User: How does a small helical protein grip a surface where greasy methionine, leucine and valine side chains lie among charged arginines and aspartates? The target is a response regulator receiver protein from Alphaproteobacteria, and the starting design is a 63-residue minibinder.

Target: MKITPPDPPLKAARIMAVDDEPANLSLVERAFHREGFQDVATFLDARDALAEFAARMPDLVLLDLMMPGVDGYELLESFRRLTPETDYLPILVLTADSTMNARLRALSLGANDVLLKPYDVAEILMRSWVLLDTRRRFKAVSAR

Starting binder: MSKFEKIIEESGDIAKWMEEIEKLFDELPNMNDEDKEKAIEEIMKLQAKVQDELQKQKKKENQ

Predicted complex (target, then binder):
């Protein structure tokens, strides 16, 4: 394995994962826990995730766009409307749609990165690490 | 033609930046720590460029 683990301060980050499939949430939760992240919240229901986001904002959202009965793009927009403009809060979108149009749509609606299924846990962790590091750097600049 | 296909045609730089981001992610696991730090900074810069251009296109369409 060639992925460098995140620095210890990044492992204090609060991770929110939203997916209607329990197996996907279990995979993500185990992957982050194995890397030393302690605060991983998983949600099967989009409305529960939005309520928790509003009440206790995470440092990173992992969002599956492909949930039955839910418009994942509308959910993405909802997370963005709840994010203060002064905060860099990364959203990593997970999608099976490999088209450039789908990726651009997710990014234009507020995703910071888009990961194509099928993925492995190493790829989720690597992209999450980069996004959390970006958030850390953004907050350091904004504090000046 | 979708709204996003039009954006790609009008700003070829977005597609180029997104491809470079993916290339950097693909190479990242094989880099030493110094090169990883530089690559992460470049990914951040490219992601910001993509977002800035997408926001400009959204404003253009809303006007």
């Amino acid at each position: 394995m060639k992925i460098t683990p995140p620095d210890p301060p990044l492992k204090a980050a609060r991770i929110m994962a939203v997916d209607d499939e329990p197996a996907n949430l279990s995979l993500v939760e185990r992957a982050f826990h194995r890397e030393g992240f302690q605060d991983v919240a998983t949600f099967l229901d989009a409305r529960d995730a939005l309520a928790e986001f509003a009440a206790r904002m995470p440092d990173l959202v992992l969002l599956d766009l492909m949930m039955p009965g839910v418009d994942g793009y509308e959910l993405l927009e909802s997370f963005r409307r709840l994010t203060p403009e002064t905060d860099y809060l990364p959203i990593l979108v997970l999608t099976a749609d490999s088209t450039m149009n789908a990726r651009l749509r997710a990014l234009s609606l507020g995703a910071n990165d888009v990961l194509l299924k099928p993925y492995d846990v190493a790829e989720i962790l690597m992209r999450s690490w980069v996004l959390l590091d970006t958030r850390r750097r953004f907050k350091a600049v904004s504090a000046r | 033609m979708s709204k996003f296909e039009k954006i790609i045609e009008e700003s070829g730089d977005i597609a180029k930046w997104m491809e470079e981001i993916e290339k950097l992610f693909d190479e990242l696991p094989n880099m030493n720590d110094e090169d990883k730090e530089k690559a992460i900074e470049e990914i951040m810069k490219l992601q910001a460029k993509v977002q800035d251009e997408l926001q400009k296109q959204k404003k253009k369409e809303n006007q």

Advisor: It has to cover the nonpolar patches while finding partners for the polar groups it shields from water. Every structure and outcome here is computed, and none comes from an experiment. Each variant is built on and compared with the incumbent, the best design so far. All substitutions are in the binder.

User: Does F25->L help or hurt?

Advisor: It is predicted to hurt. F25, in the binder's second helix, rests against target M126, R127 and V130. With leucine, no reliable binding arrangement emerges, which suggests that the smaller, branched side chain cannot replace the ring's broad face.

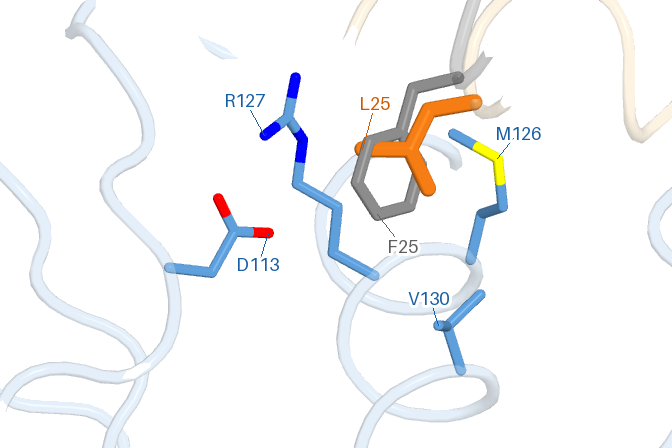
F25->L, with the old side chain gray, the new one orange, and target D113, M126, R127 and V130 blue. The close-ups each come from a single predicted structure, whose polar contacts are dashed; the text follows the consensus of the predictions, so the two can differ.

User: Does the D33->N variant bind less or more avidly than the incumbent?

Advisor: About equally avidly, by prediction. Either side chain only grazes target T4, so the charge seems to matter little. Binder K36 loses its hydrogen bond to that threonine without evident cost.

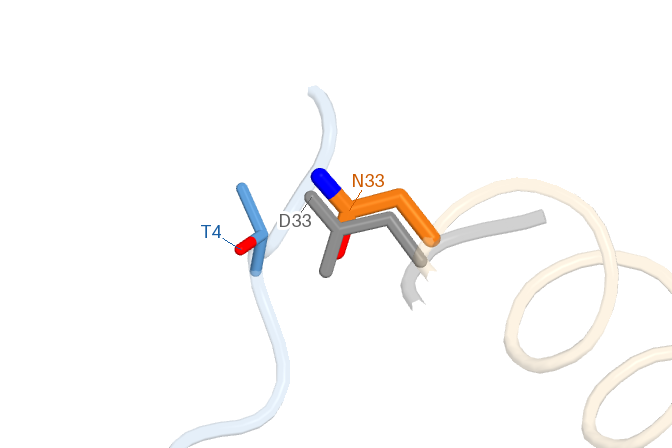
D33->N beside target T4.

User: Is L28->P with I43->M beneficial, detrimental or neutral?

Advisor: Detrimental, as modelled. Binder L28 lies against target M126, and binder I43 brushes target V130, but the variant has no dependable placement. Proline may disturb the second helix, though the two substitutions cannot be judged separately.

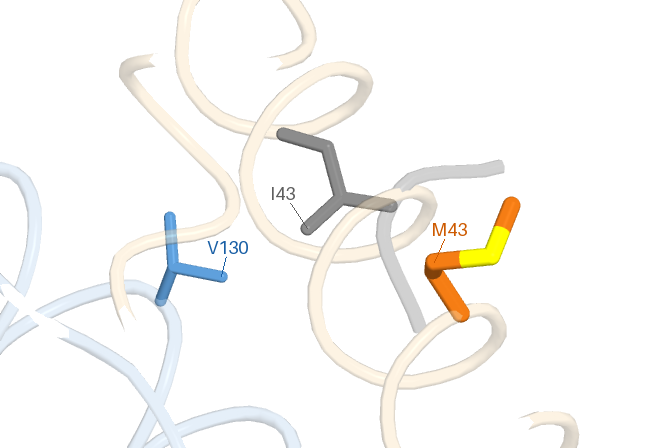
I43->M near target V130, with the variant laid onto the earlier design's pose.

User: Is binding worse or better with E37->I?

Advisor: Neither; predicted binding is essentially unchanged. Binder E37 forms a salt bridge with target R137 but also sits near the negative target D133. Isoleucine makes no lasting contact, so losing an attraction and a repulsion together may even out. The starting design remains the incumbent.

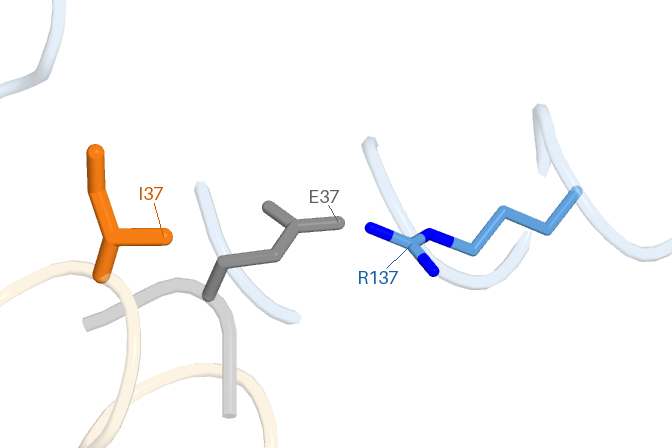
E37->I beside target R137.

User: Would M18->L make a stronger or weaker binder?

Advisor: A stronger one, by prediction, and it becomes the incumbent. In the second helix, M18 touches target M100, R103, L104 and L107, whereas leucine keeps only target R103 and L107. Elsewhere, binder Q47 gains a hydrogen bond to the backbone of target N112, and binder K36 loses its bond to target T4. The shorter, less flexible leucine may let the helices seat better despite touching less.

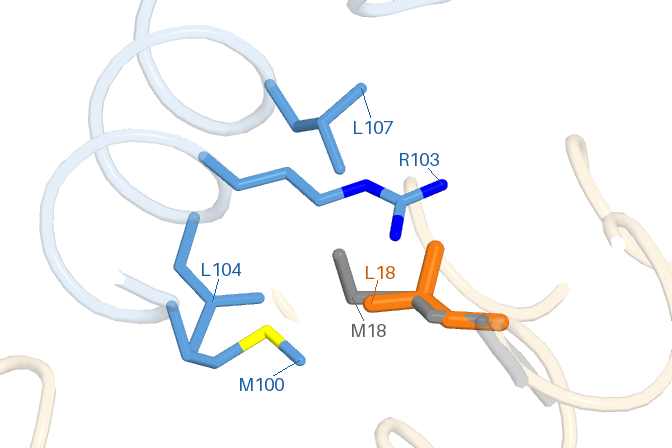
M18->L among target M100, R103, L104 and L107.

User: Does F4->M tend to improve or spoil binding?

Advisor: It seems to do neither in the predictions. F4, in the first helix, spreads over target N101, L104, R105 and S108, while methionine reaches only target R105. That extra coverage apparently adds little. F4 stays.

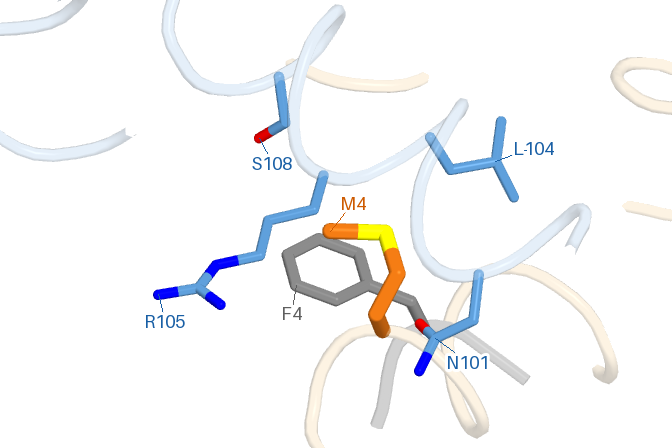
F4->M near target N101, L104, R105 and S108.

User: Does F25->Y help or hurt?

Advisor: It is predicted to help, and Y25 joins L18 in the incumbent. Tyrosine preserves the ring's packing against target M126, R127 and V130. Its hydroxyl may suit the charged surroundings, but no new hydrogen bond appears. Binder E41 and Q47 even lose their links to target R137 and N112, respectively, so the contacts do not explain the gain.

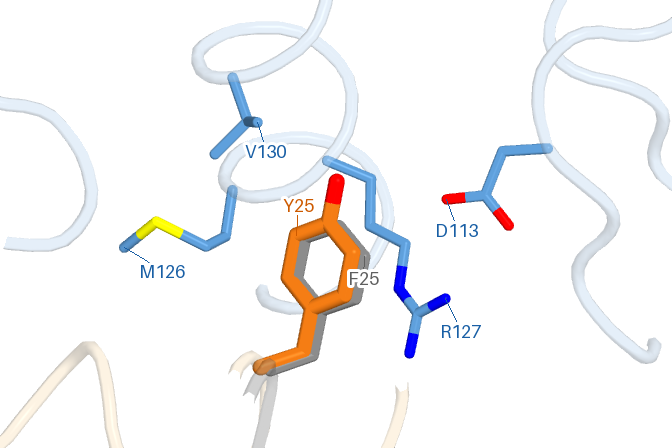
F25->Y among target D113, M126, R127 and V130.

User: Does the Q51->E variant bind less or more avidly?

Advisor: Far less avidly, as computed. Q51, in the third helix, hydrogen-bonds to the backbone of target L107. Glutamate holds no stable contact, and binder F4 also slips off target L104. Glutamine's amide can donate a hydrogen bond to a backbone carbonyl, whereas a carboxylate cannot, so the substitution probably strands a charge at the interface.

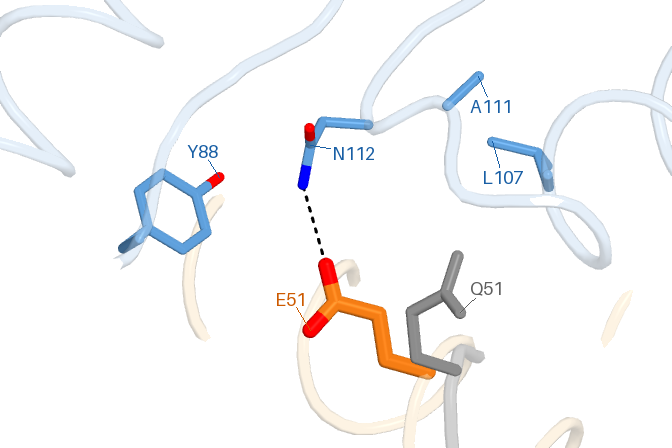
Q51->E near target Y88, L107, A111 and N112.

User: Choose one label for Y25->M: beneficial, detrimental or neutral.

Advisor: Strongly detrimental, by prediction. The tyrosine's seat on target M126, R127 and V130 gives way to a complex with no trustworthy geometry. As with leucine earlier, hydrophobicity alone seems insufficient, pointing to a need for a flat aromatic ring.

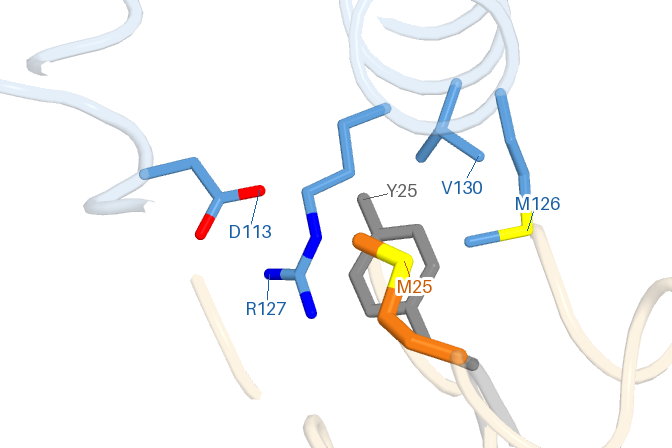
Y25->M among target D113, M126, R127 and V130.

User: Is binding worse or better with E22->Y and L28->Q together?

Advisor: Predicted binding is far worse. Binder E22 forms salt bridges with target R103 and R127, despite lying near the acidic target D113 and E123, while binder L28 covers target M126. The variant finds no convincing docking position. Removing the charge, making the leucine site polar, or both could be responsible.

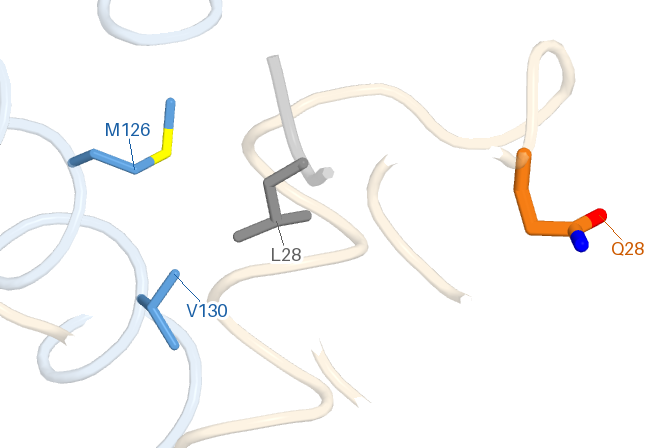
L28->Q near target M126 and V130, with the variant laid onto the earlier design's pose.

User: Would I8->L with M44->Q give a stronger or weaker binder?

Advisor: A much stronger one, as modelled, and both pass into the incumbent. In the first helix, L8 touches target M100 and L104 just as isoleucine does. In the third, M44 leans on target T134 and R137, whereas glutamine nestles against target V130 and hydrogen-bonds to its backbone and to target D133 and T134. Binder K58 also gains a bond to the backbone of target S108. The new polar network is a plausible cause, but neither substitution is tested alone.

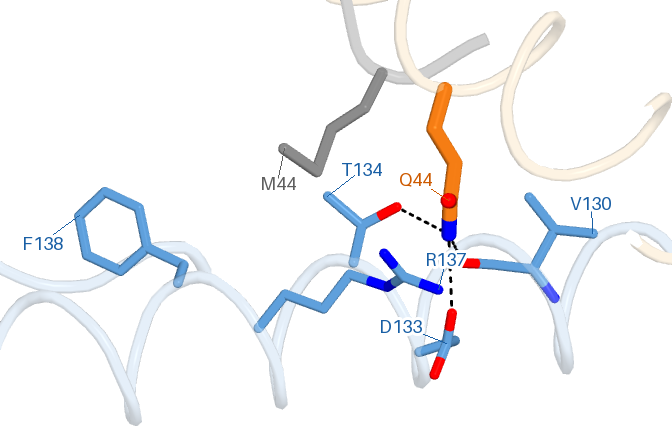
M44->Q among target V130, D133, T134, R137 and F138.

User: Does F4->E tend to improve or spoil binding?

Advisor: It is expected to do neither. Binder F4 now contacts target L104, R105 and S108, while glutamate lies along target N101, L104 and R105, with no salt bridge to the arginine. This position seems tolerant even of charge, and F4 is retained.

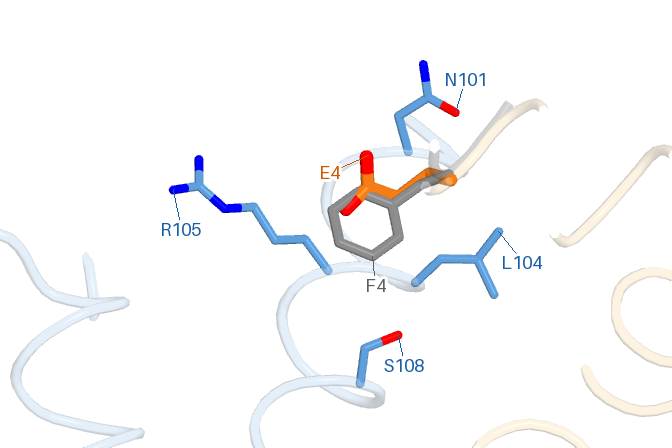
F4->E near target N101, L104, R105 and S108.

User: Does Q47->Y with K58->Q help or hurt?

Advisor: The pair is predicted to hurt. Binder Q47 only skims the target, whereas tyrosine hydrogen-bonds to target R103 and D113. Binder Q58 keeps lysine's bond to the backbone of target S108. However, binder Q44 loses its hold on target V130, and binder Q51 its bond to the backbone of target A111. The bulky ring may gain contacts at its neighbours' expense, though the lost lysine charge could also matter.

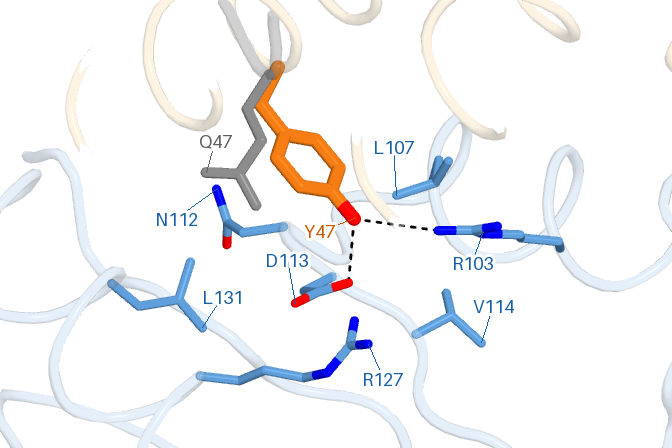
Q47->Y among target R103, L107, N112, D113, V114, R127 and L131.

User: Does a variant with F4->E and N62->L bind less or more avidly?

Advisor: About equally avidly, as computed, so neither is kept. Binder E4 again trades target S108 for target N101, and binder position 62, near the chain's end, makes no persistent contact with either side chain. Binder I40 and K58 let go of target W129 and S108, respectively, without apparent penalty.

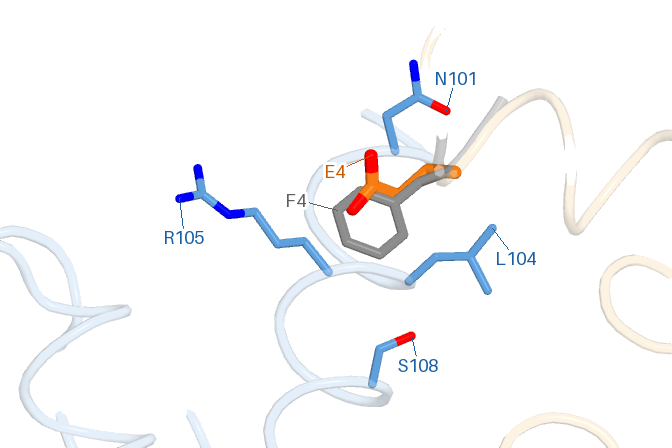
F4->E beside target N101, L104, R105 and S108.

User: Is L18->F with I40->R beneficial, detrimental or neutral?

Advisor: Detrimental, by prediction. Binder F18 adds target M100 to leucine's contacts. In the third helix, I40 covers target M126, W129 and V130, and arginine gives up the methionine. Binder Q44 also stops packing against target V130. Crowding from the ring or a charge on a nonpolar patch could each explain the decline.

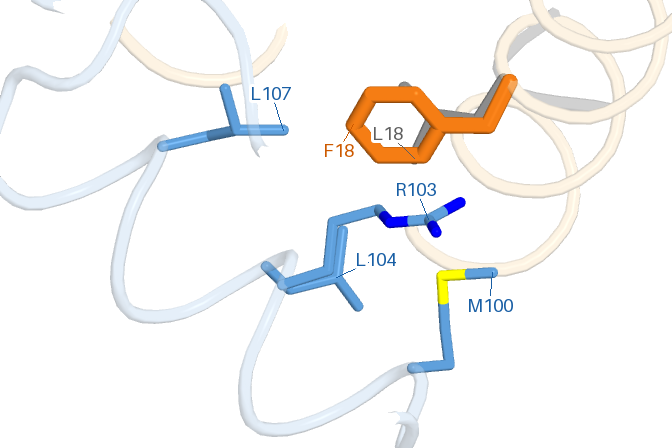
L18->F among target M100, R103, L104 and L107.

User: Is binding worse or better with L8->R and Q44->L?

Advisor: Far worse, as modelled, and the binder shifts on the target. Arginine abandons binder L8's contacts with target M100 and L104. Leucine merely touches target T134, in place of binder Q44's hydrogen bonds to target V130, D133 and T134. Both look like chemical mismatches, with charge at a greasy site and grease at a polar one, but their shares are unknown.

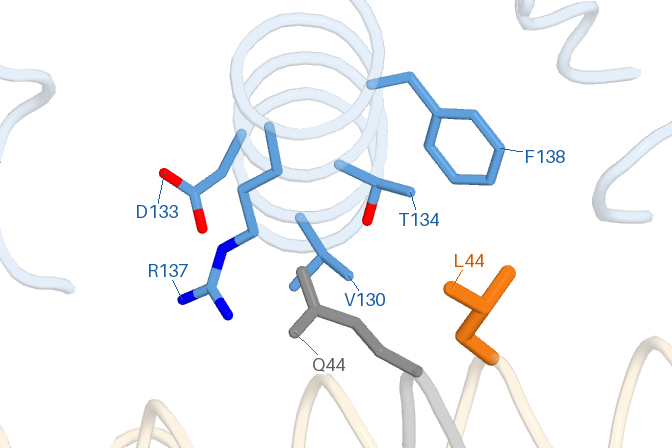
Q44->L among target V130, D133, T134, R137 and F138.

User: Would F4->L with L18->A give a stronger or weaker binder?

Advisor: Neither; predicted strength is comparable, and the incumbent stands. Binder L4 keeps only target R105, while binder A18 leaves target L107 and hardly reaches target R103. Binder A15 and E19 settle onto target M100, and binder L54 onto target S108, which may compensate.

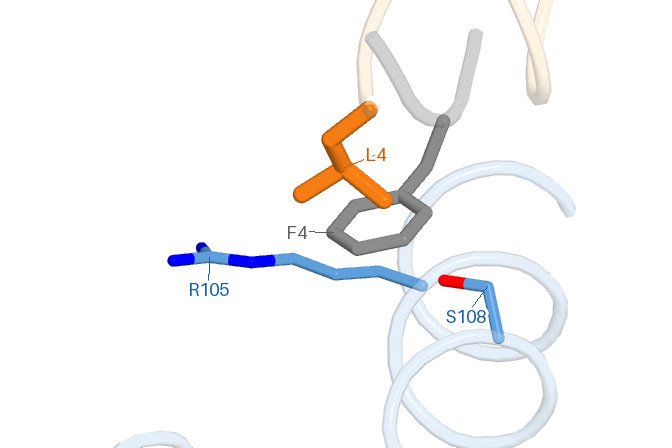
F4->L near target R105 and S108, with the old binder laid onto the new pose.

User: Which design is best overall?

Advisor: The one carrying I8->L, M18->L, F25->Y and M44->Q. It is predicted to bind far better than the start, with a confidently modelled interface.

Final binder: MSKFEKILEESGDIAKWLEEIEKLYDELPNMNDEDKEKAIEEIQKLQAKVQDELQKQKKKENQ

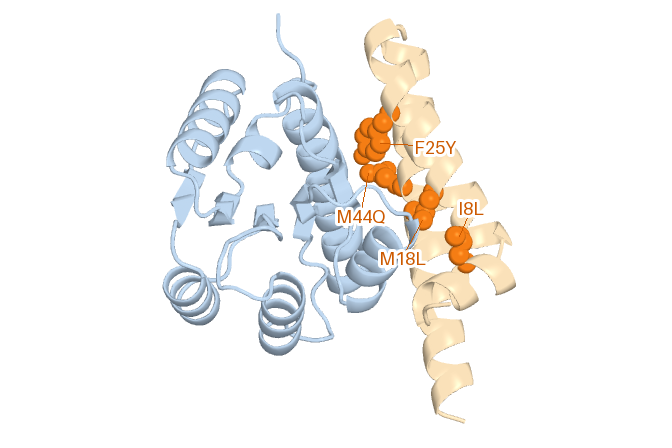
The whole final complex, with the target pale blue, the binder pale orange, and side chains that differ from the start as orange spheres.

User: What does this target want from a binder?

Advisor: The predictions favor an aromatic ring at binder position 25, tyrosine above phenylalanine, against target M126, R127 and V130. They also favor neutral amides facing polar groups: binder Q51 at the backbone around target L107 and A111, and binder Q44 at target V130, D133 and T134, though Q44 is only tested alongside changes at position 8.

The favored design keeps nonpolar side chains at binder L8, L28 and I40, and an acid at binder E22 between target R103 and R127, all on evidence from paired substitutions. At binder position 18, leucine beats methionine, and alanine is tolerated alongside F4->L. Binder positions 4, 33, 37 and 62 seem permissive.

The predictions argue against leucine or methionine at binder position 25 and a carboxylate at 51. More tentatively, they discourage proline or glutamine at 28, arginine at 8 or 40, leucine at 44, and bulky rings at 18, 22 or 47, even where a ring adds contacts.